**Scientist:** A methionine sits in this site on phenylacetic acid degradation protein from Alphaproteobacteria, where a helix runs beside an exposed strand.

The target sequence is: MTAEMLEQFNRDTFPQIGHMNLKVEHVDDDSIIISMRTADRHLRPGGTVSGPTMMELADAAMYMLLLAQIGPVALAVTTSLNINFLRKPVPGKMTAKGRLLKLGKALAVGEFGLFSEASDDPVAHVTATYSIPPKRDGA

The starting minibinder, 75 residues long, is: DQPEHAAMQILGKLLERVLALADELNGVPSVNWTSEPDPDDPDGRKMRYTLDVILTYRDEDGKEQVMPFRFIVIQ

The two are predicted to dock like this:
């Protein structure tokens, strides 16, 4: 799927995360870069980007990366996500950059760095596992 | 209409409180989110969402302490 197709599918399938207004900056055979612009709802007291916002961005990045490789699979779900918070993220543009480590028949594993505008050093590191349901009609 | 999203909203609030504690202690949090079918549900319809946070910090004496937090939501 192209970047525009991924953005459209995400808006249509998950309207509850539309407030993030996710943009696909780059996508290829095994990698993706997505971004969002933060608003007040994404910030914690003290003005840094919240942990849950960063987790949602990483989860969306992994999902979109999976869709780019195998097409629209609305029933693929996160089975695990590990995040390490490395630096305090400044508000503004948040970017998730990642790649597939494994794409199997039943499982996909990805690795991501999260970045804020202040530095080229990541603010968080993420690994994620998605389950891929078997193909069937009417599911 | 996503049970995962509802669970993340609840667990996200708890995560923010643990991350605030980590900041106060100048500690290092490690966060893991998992989901699985609830093993205690005989019908297999409910999902068990687990948020694990392991907070490592140094106390007043400079000794390393590890504080594990586990939050579970069944949906």
């Amino acid at each position: 799927m192209t970047a525009e197709m991924l953005e459209q599918f995400n808006r249509d399938t998950f309207p509850q995360i539309g407030h993030m207004n996710l943009k696909v900056e780059h996508v290829d055979d095994d990698s993706i870069i997505i971004s969002m612009r933060t608003a007040d709802r994404h910030l914690r007291p003290g003005g840094t980007v919240s942990g849950p916002t960063m987790m949602e961005l990483a989860d969306a990045a992994m999902y979109m990366l999976l869709l780019a490789q195998i097409g629209p699979v609305a029933l693929a779900v996160t089975t695990s996500l590990n995040i390490n918070f490395l630096r305090k993220p400044v508000p503004g543009k948040m970017t998730a950059k990642g790649r597939l480590l494994k794409l199997g028949k039943a499982l996909a594993v990805g690795e991501f760095g999260l970045f804020s505008e202040a530095s080229d050093d990541p603010v968080a590191h993420v690994t994620a596992t998605y389950s891929i349901p078997p193909k069937r009609d009417g599911a | 209409d996503q049970p995962e999203h509802a669970a993340m909203q609840i667990l996200g609030k708890l995560l923010e409180r643990v991350l605030a504690l980590a900041d106060e202690l100048n500690g290092v949090p490690s966060v893991n989110w998992t989901s699985e079918p609830d093993p205690d549900d005989p019908d297999g319809r409910k999902m068990r969402y687990t948020l694990d946070v392991i907070l490592t910090y140094r106390d007043e004496d400079g000794k390393e302490q590890v504080m594990p937090f586990r939050f579970i939501v069944i949906q």

How do they meet?

**Colleague:** None of these binders has been made or assayed, so every structure and outcome is a prediction. The binder's first strand pairs with the target strand, placing binder V31 against that methionine, M55. Its first helix lies across target P52 and reaches target R44.

**Scientist:** What happens with D1S at the binder's N-terminus and W33F in its first strand?

**Colleague:** Predicted affinity rises, and this candidate becomes the parent. Neither residue at position 1 makes a lasting contact. F33 keeps the backbone hydrogen bond to target L81 but loses tryptophan's packing there, so the contacts don't explain the gain.

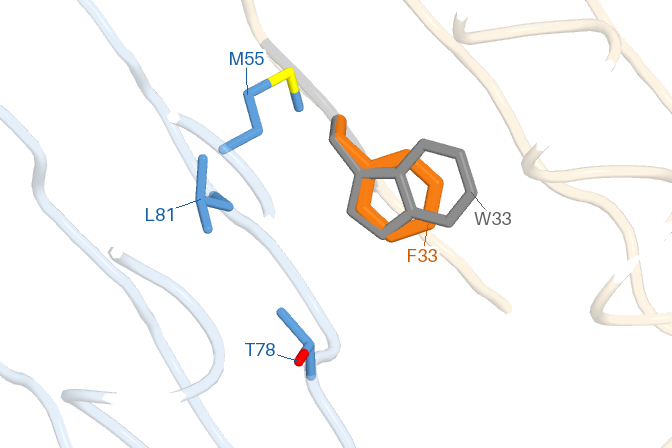
W33F beside target M55, T78 and L81, with the old side chain gray, the new one orange and target residues blue. Throughout, dashed lines are the polar contacts of just the one model drawn; only those that persist from model to model count as bonds in the text.

**Scientist:** And T34R with S35N, further along that strand?

**Colleague:** The candidate is less likely to bind, by the model. T34 rests against target S80, whereas arginine only grazes the strand. N35 keeps its backbone pairing with target T79 but loses serine's hydrogen bond to target T78. Either loss could matter.

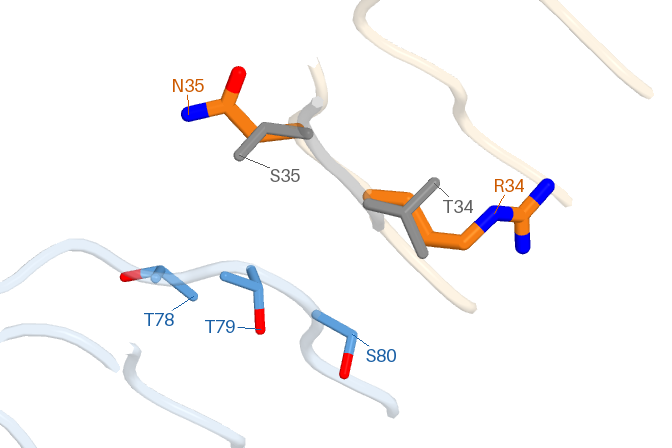
T34R and S35N with target T78, T79 and S80.

**Scientist:** What about E4F, early in the first helix?

**Colleague:** Predicted affinity rises sharply, making this the new parent. E4 lies near the acidic target D59 in the starting design and has no stable contact just before this mutation. Phenylalanine nestles against target M55, E56, D59, T78 and L81, and binder S1 now engages target D59, V77 and T78. The ring probably fills a hollow between helix and strand where a negative charge is unwelcome.

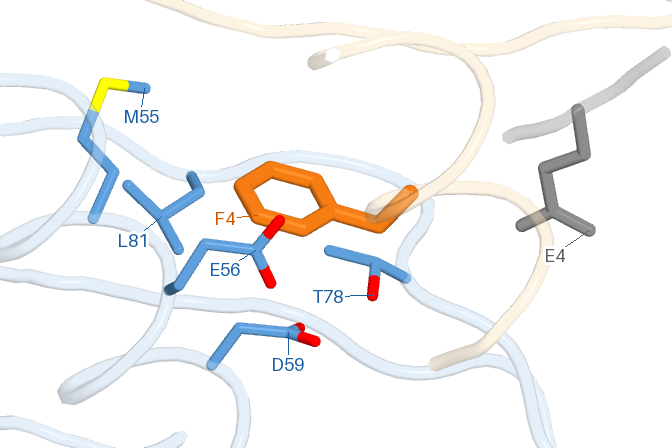
E4F among target M55, E56, D59, T78 and L81, with the old binder laid onto the new pose.

**Scientist:** One helical turn along, what does M8E do?

**Colleague:** It causes a large fall in predicted affinity. Binder M8 covers target P52 and M55, while glutamate gives up both and lies against target E56. That likely trades nonpolar packing for repulsion between acids, and M8 stays.

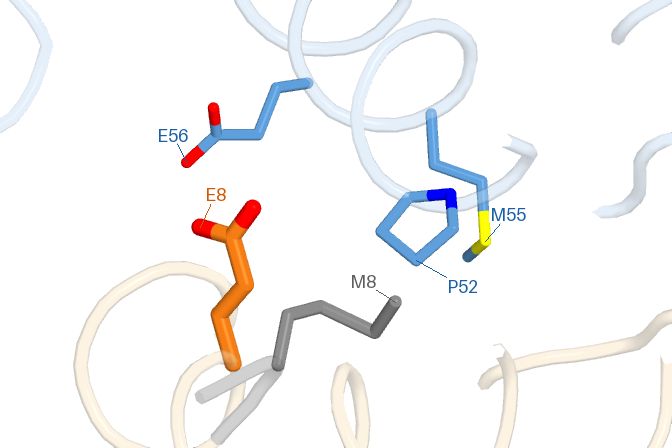
M8E with target P52, M55 and E56.

**Scientist:** Suppose F4I in the helix comes with F33H in the strand.

**Colleague:** By the model, binding is far less likely. Isoleucine reaches the same target residues as F4, though perhaps with a poorer fit, and binder S1 and Q2 lose contacts. The more polar histidine keeps the backbone bond to target L81 but loses the packing on target T78 that F33 has in this parent. This candidate can't separate the two effects.

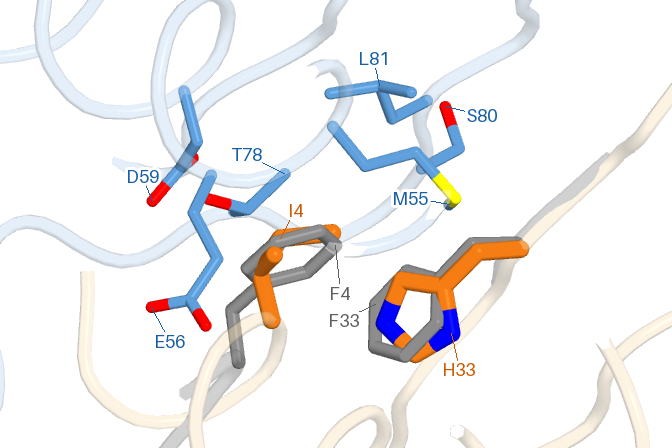
F4I and F33H with target M55, E56, D59, T78, S80 and L81.

**Scientist:** How does F33W fare, putting the tryptophan back?

**Colleague:** Predicted affinity is about level, so F33 stays. Both rings lie against target T78, with the backbone bonded to target L81. Either large aromatic seems adequate in this parent.

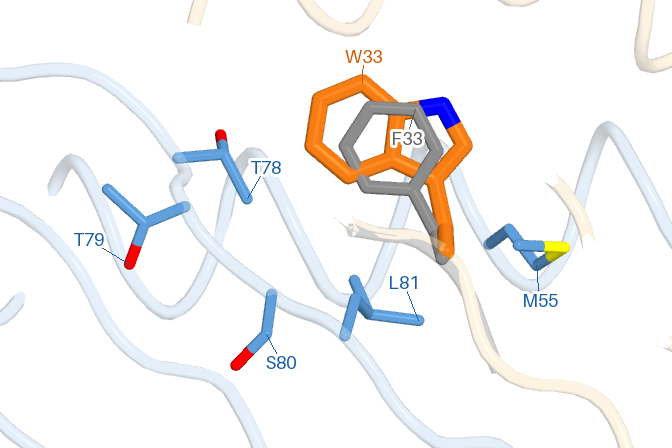
F33W with target M55, T78, T79, S80 and L81.

**Scientist:** And Q2R, at the start of the helix?

**Colleague:** There is little change in predicted affinity, and Q2 remains. Arginine, like glutamine, hydrogen-bonds to the backbone of target T13 and leans on target F14, which both long polar side chains can apparently manage. Binder E16 loses its salt bridge to target R44 without evident cost.

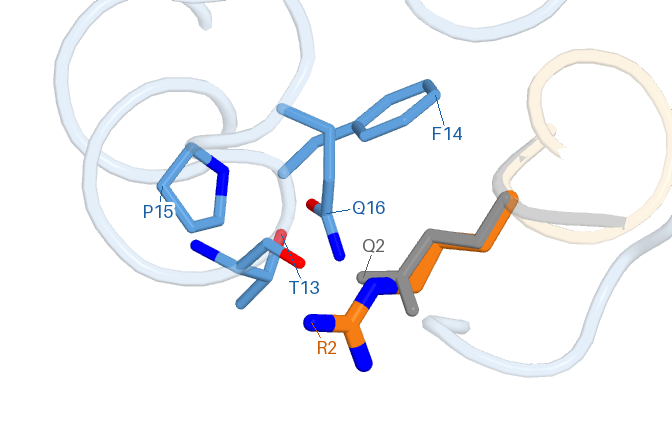
Q2R with target T13, F14, P15 and Q16.

**Scientist:** Back on the first strand, what of N32K with S35A?

**Colleague:** The model finds it about as likely to bind as the parent, which stands. Lysine settles against target N82, which asparagine only brushes. Alanine loses the hydroxyl's bond to target T78 but touches target T79 and keeps the backbone pairing there. That hydroxyl may be dispensable, or the new packing may compensate.

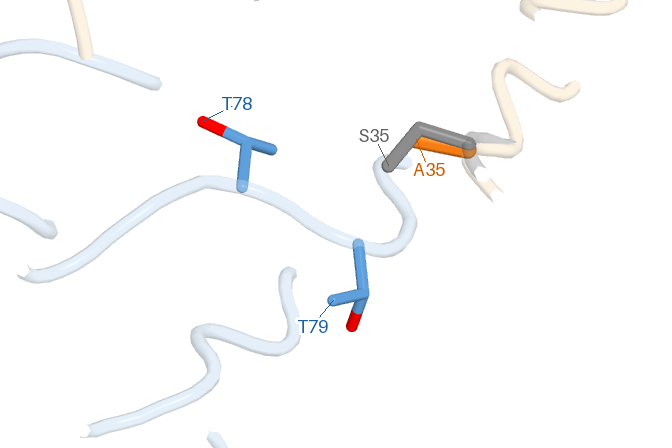
S35A with target T78 and T79.

**Scientist:** What does D23N do at the helix's far end?

**Colleague:** Predicted affinity holds roughly steady, and the parent keeps D23. Its salt bridge to target R44 gives way to a glancing contact from neutral asparagine, suggesting that this charge pair contributes little.

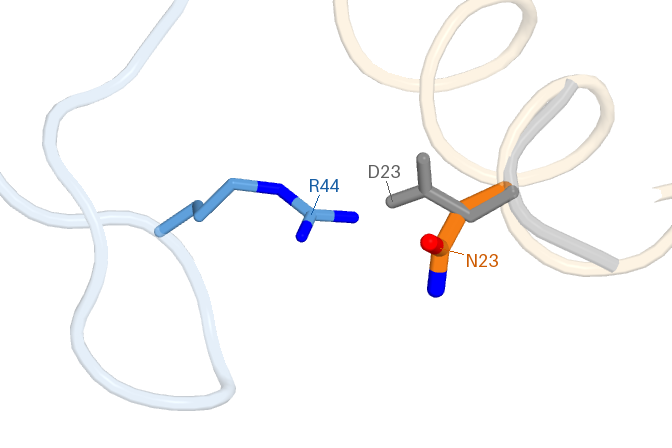
D23N with target R44.

**Scientist:** How about two tyrosines, F4Y and V31Y?

**Colleague:** That candidate is far less likely to bind, by the model, and has no reliable placement from which to read contacts. In the parent, V31 fits against target M55, I83 and F85, and F4 also meets M55. Tyrosine might crowd position 31 or bury an unpaired hydroxyl at position 4, but both ideas are conjecture.

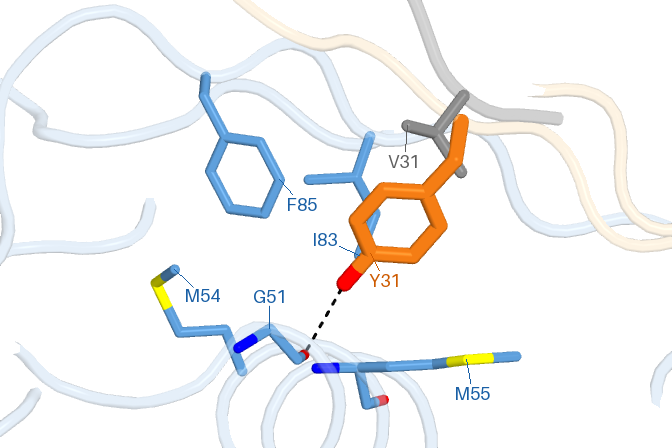
V31Y with target G51, M54, M55, I83 and F85.

**Scientist:** And F4E with D23K, at opposite ends of the helix?

**Colleague:** Predicted affinity falls steeply. Glutamate holds none of the ring's contacts, binder S1 lets go of target D59, V77 and T78, and lysine cannot form the salt bridge with target R44. Given E4F and D23N, losing the ring is probably the main cost, although a positive charge near R44 could add to it.

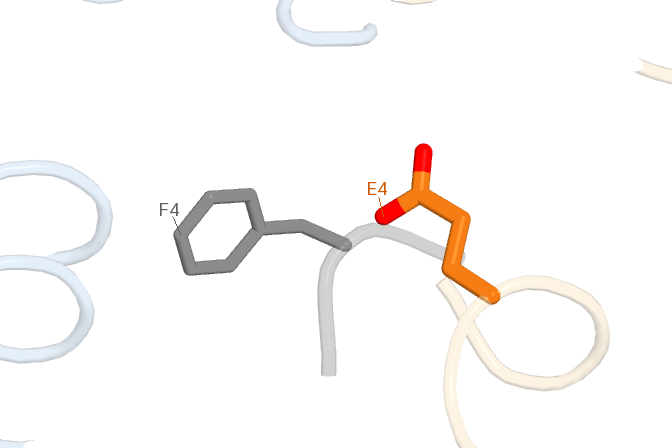
F4E, with the old binder laid onto the new pose and no target residue near enough to draw.

**Scientist:** What follows from L19F in the helix and F33V in the strand?

**Colleague:** A large drop in predicted affinity. F19 keeps leucine's contact with target F85 and adds target G51 and P52, while V33 retains its backbone bond but no longer reaches target T78. Valine may be too small or the new ring too bulky; extra contacts need not mean a better fit.

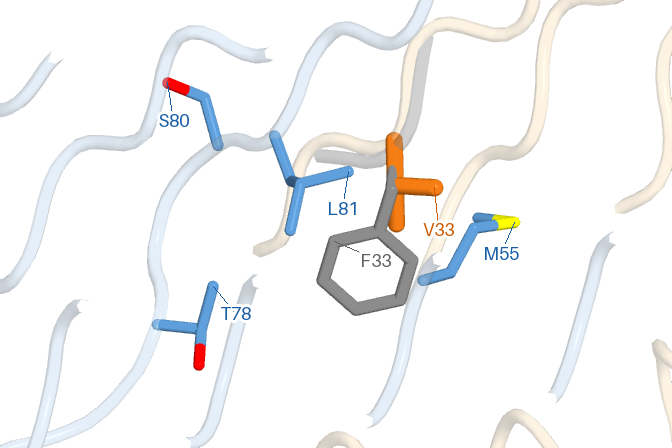
F33V with target M55, T78, S80 and L81.

**Scientist:** Take Q2T together with V31L.

**Colleague:** The model makes binding much less likely. The shorter threonine loses the hydrogen bond to target T13 and only skims target F14. Leucine keeps all of valine's partners, though binder M8 slips off target P52. The larger side chain may disturb a snug fit, but neither mutation appears alone.

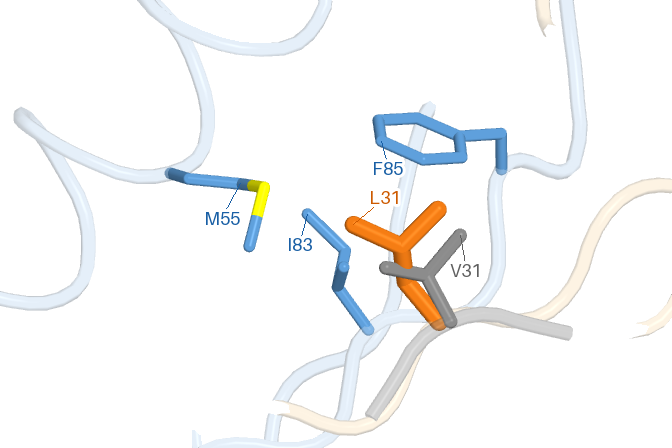
V31L with target M55, I83 and F85.

**Scientist:** What about F4V with L51F, in the binder's second strand?

**Colleague:** Predicted affinity falls. Valine still touches target D59 and T78 but misses M55, E56 and L81. Binder F51 presses on target M55, which leucine scarcely reaches, yet that apparently cannot make up for the smaller residue at position 4.

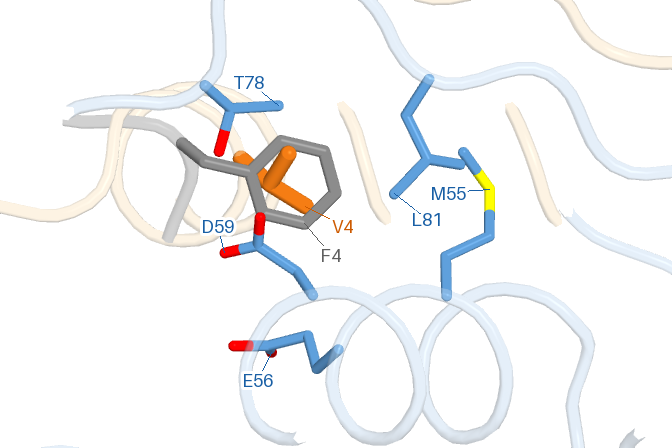
F4V with target M55, E56, D59, T78 and L81.

**Scientist:** And F4K paired with F33V?

**Colleague:** Here predicted affinity falls a long way. Lysine forms a salt bridge with target D59, but the ring's packing goes, along with several contacts from binder S1. V33 again misses target T78. A complementary charge seems a poor exchange for the two rings.

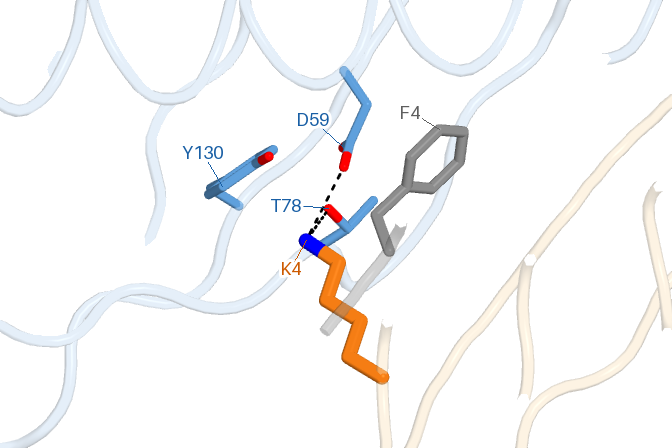
F4K with target D59, T78 and Y130, with the old binder laid onto the new pose.

**Scientist:** What happens with L19E in the helix and P29L at the start of the first strand?

**Colleague:** This candidate is more likely to bind, by the model, and becomes the parent. Position 19 leaves target F85 to form a salt bridge with target R44 and a hydrogen bond to the backbone of target G51, taking over both from binder E16. L29 touches F85 as proline does, and adds a backbone hydrogen bond to it, plausibly because leucine has the amide hydrogen that proline lacks. Either mutation, or both, could supply the gain.

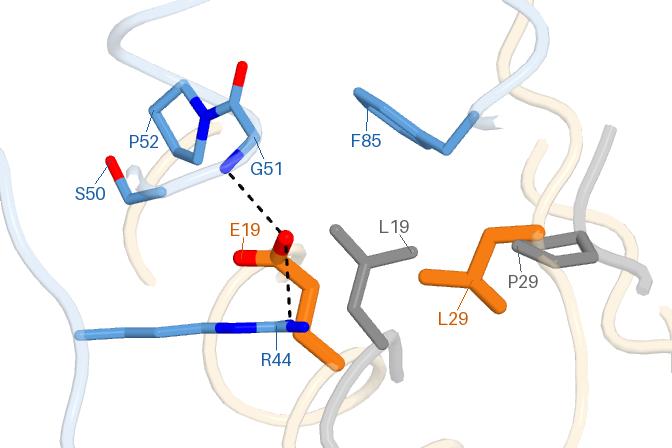
L19E and P29L with target R44, S50, G51, P52 and F85.

**Scientist:** On that parent, what does F33H do alone?

**Colleague:** Predicted affinity falls, so F33 stays. The backbone bond to target L81 survives, but the packing against target T78 goes. Since tryptophan is tolerated, this position seems to prefer a larger, less polar ring than histidine's.

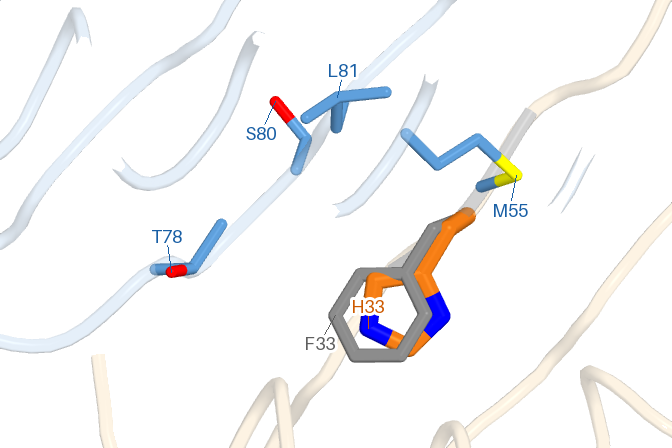
F33H with target M55, T78, S80 and L81.

**Scientist:** Which candidate comes out best overall?

**Colleague:** The one carrying D1S, E4F, L19E, P29L and W33F. Its predicted affinity is far above the starting design's, and its interface is modelled with confidence.

Its sequence is: SQPFHAAMQILGKLLERVEALADELNGVLSVNFTSEPDPDDPDGRKMRYTLDVILTYRDEDGKEQVMPFRFIVIQ

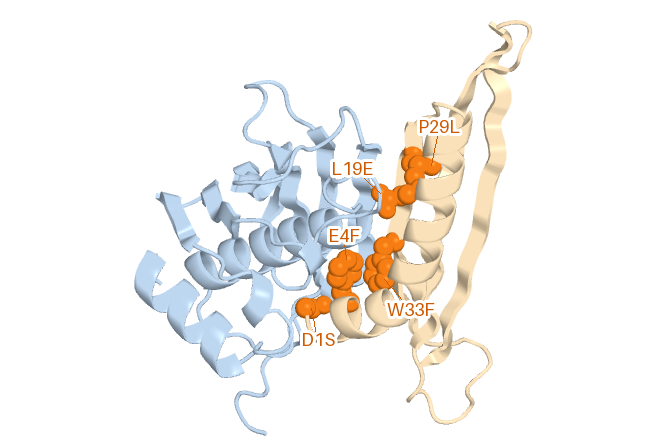
The whole complex, with the target pale blue, the binder pale orange and side chains that differ from the start as orange spheres.

**Scientist:** So what does this target want from a binder?

**Colleague:** The predictions favor a nonpolar core around target M55, beside a strand paired along target T79 to F85. The clearest preferences are phenylalanine at binder position 4, methionine over glutamate at 8, and phenylalanine or tryptophan at 33. Valine at 31 looks worth keeping, although its replacements only appear alongside other mutations. Glutamate at 19, facing target R44, and leucine at 29, extending the strand pairing, are favored as a pair. Positions 2, 23, 32 and 35 allow some variation.

The predictions argue against acids at 4 or 8, near target E56 and D59, and against histidine at 33. With less certainty, they also disfavor smaller aliphatic side chains at 4 or 33, lysine at 4, and extra bulk at 31.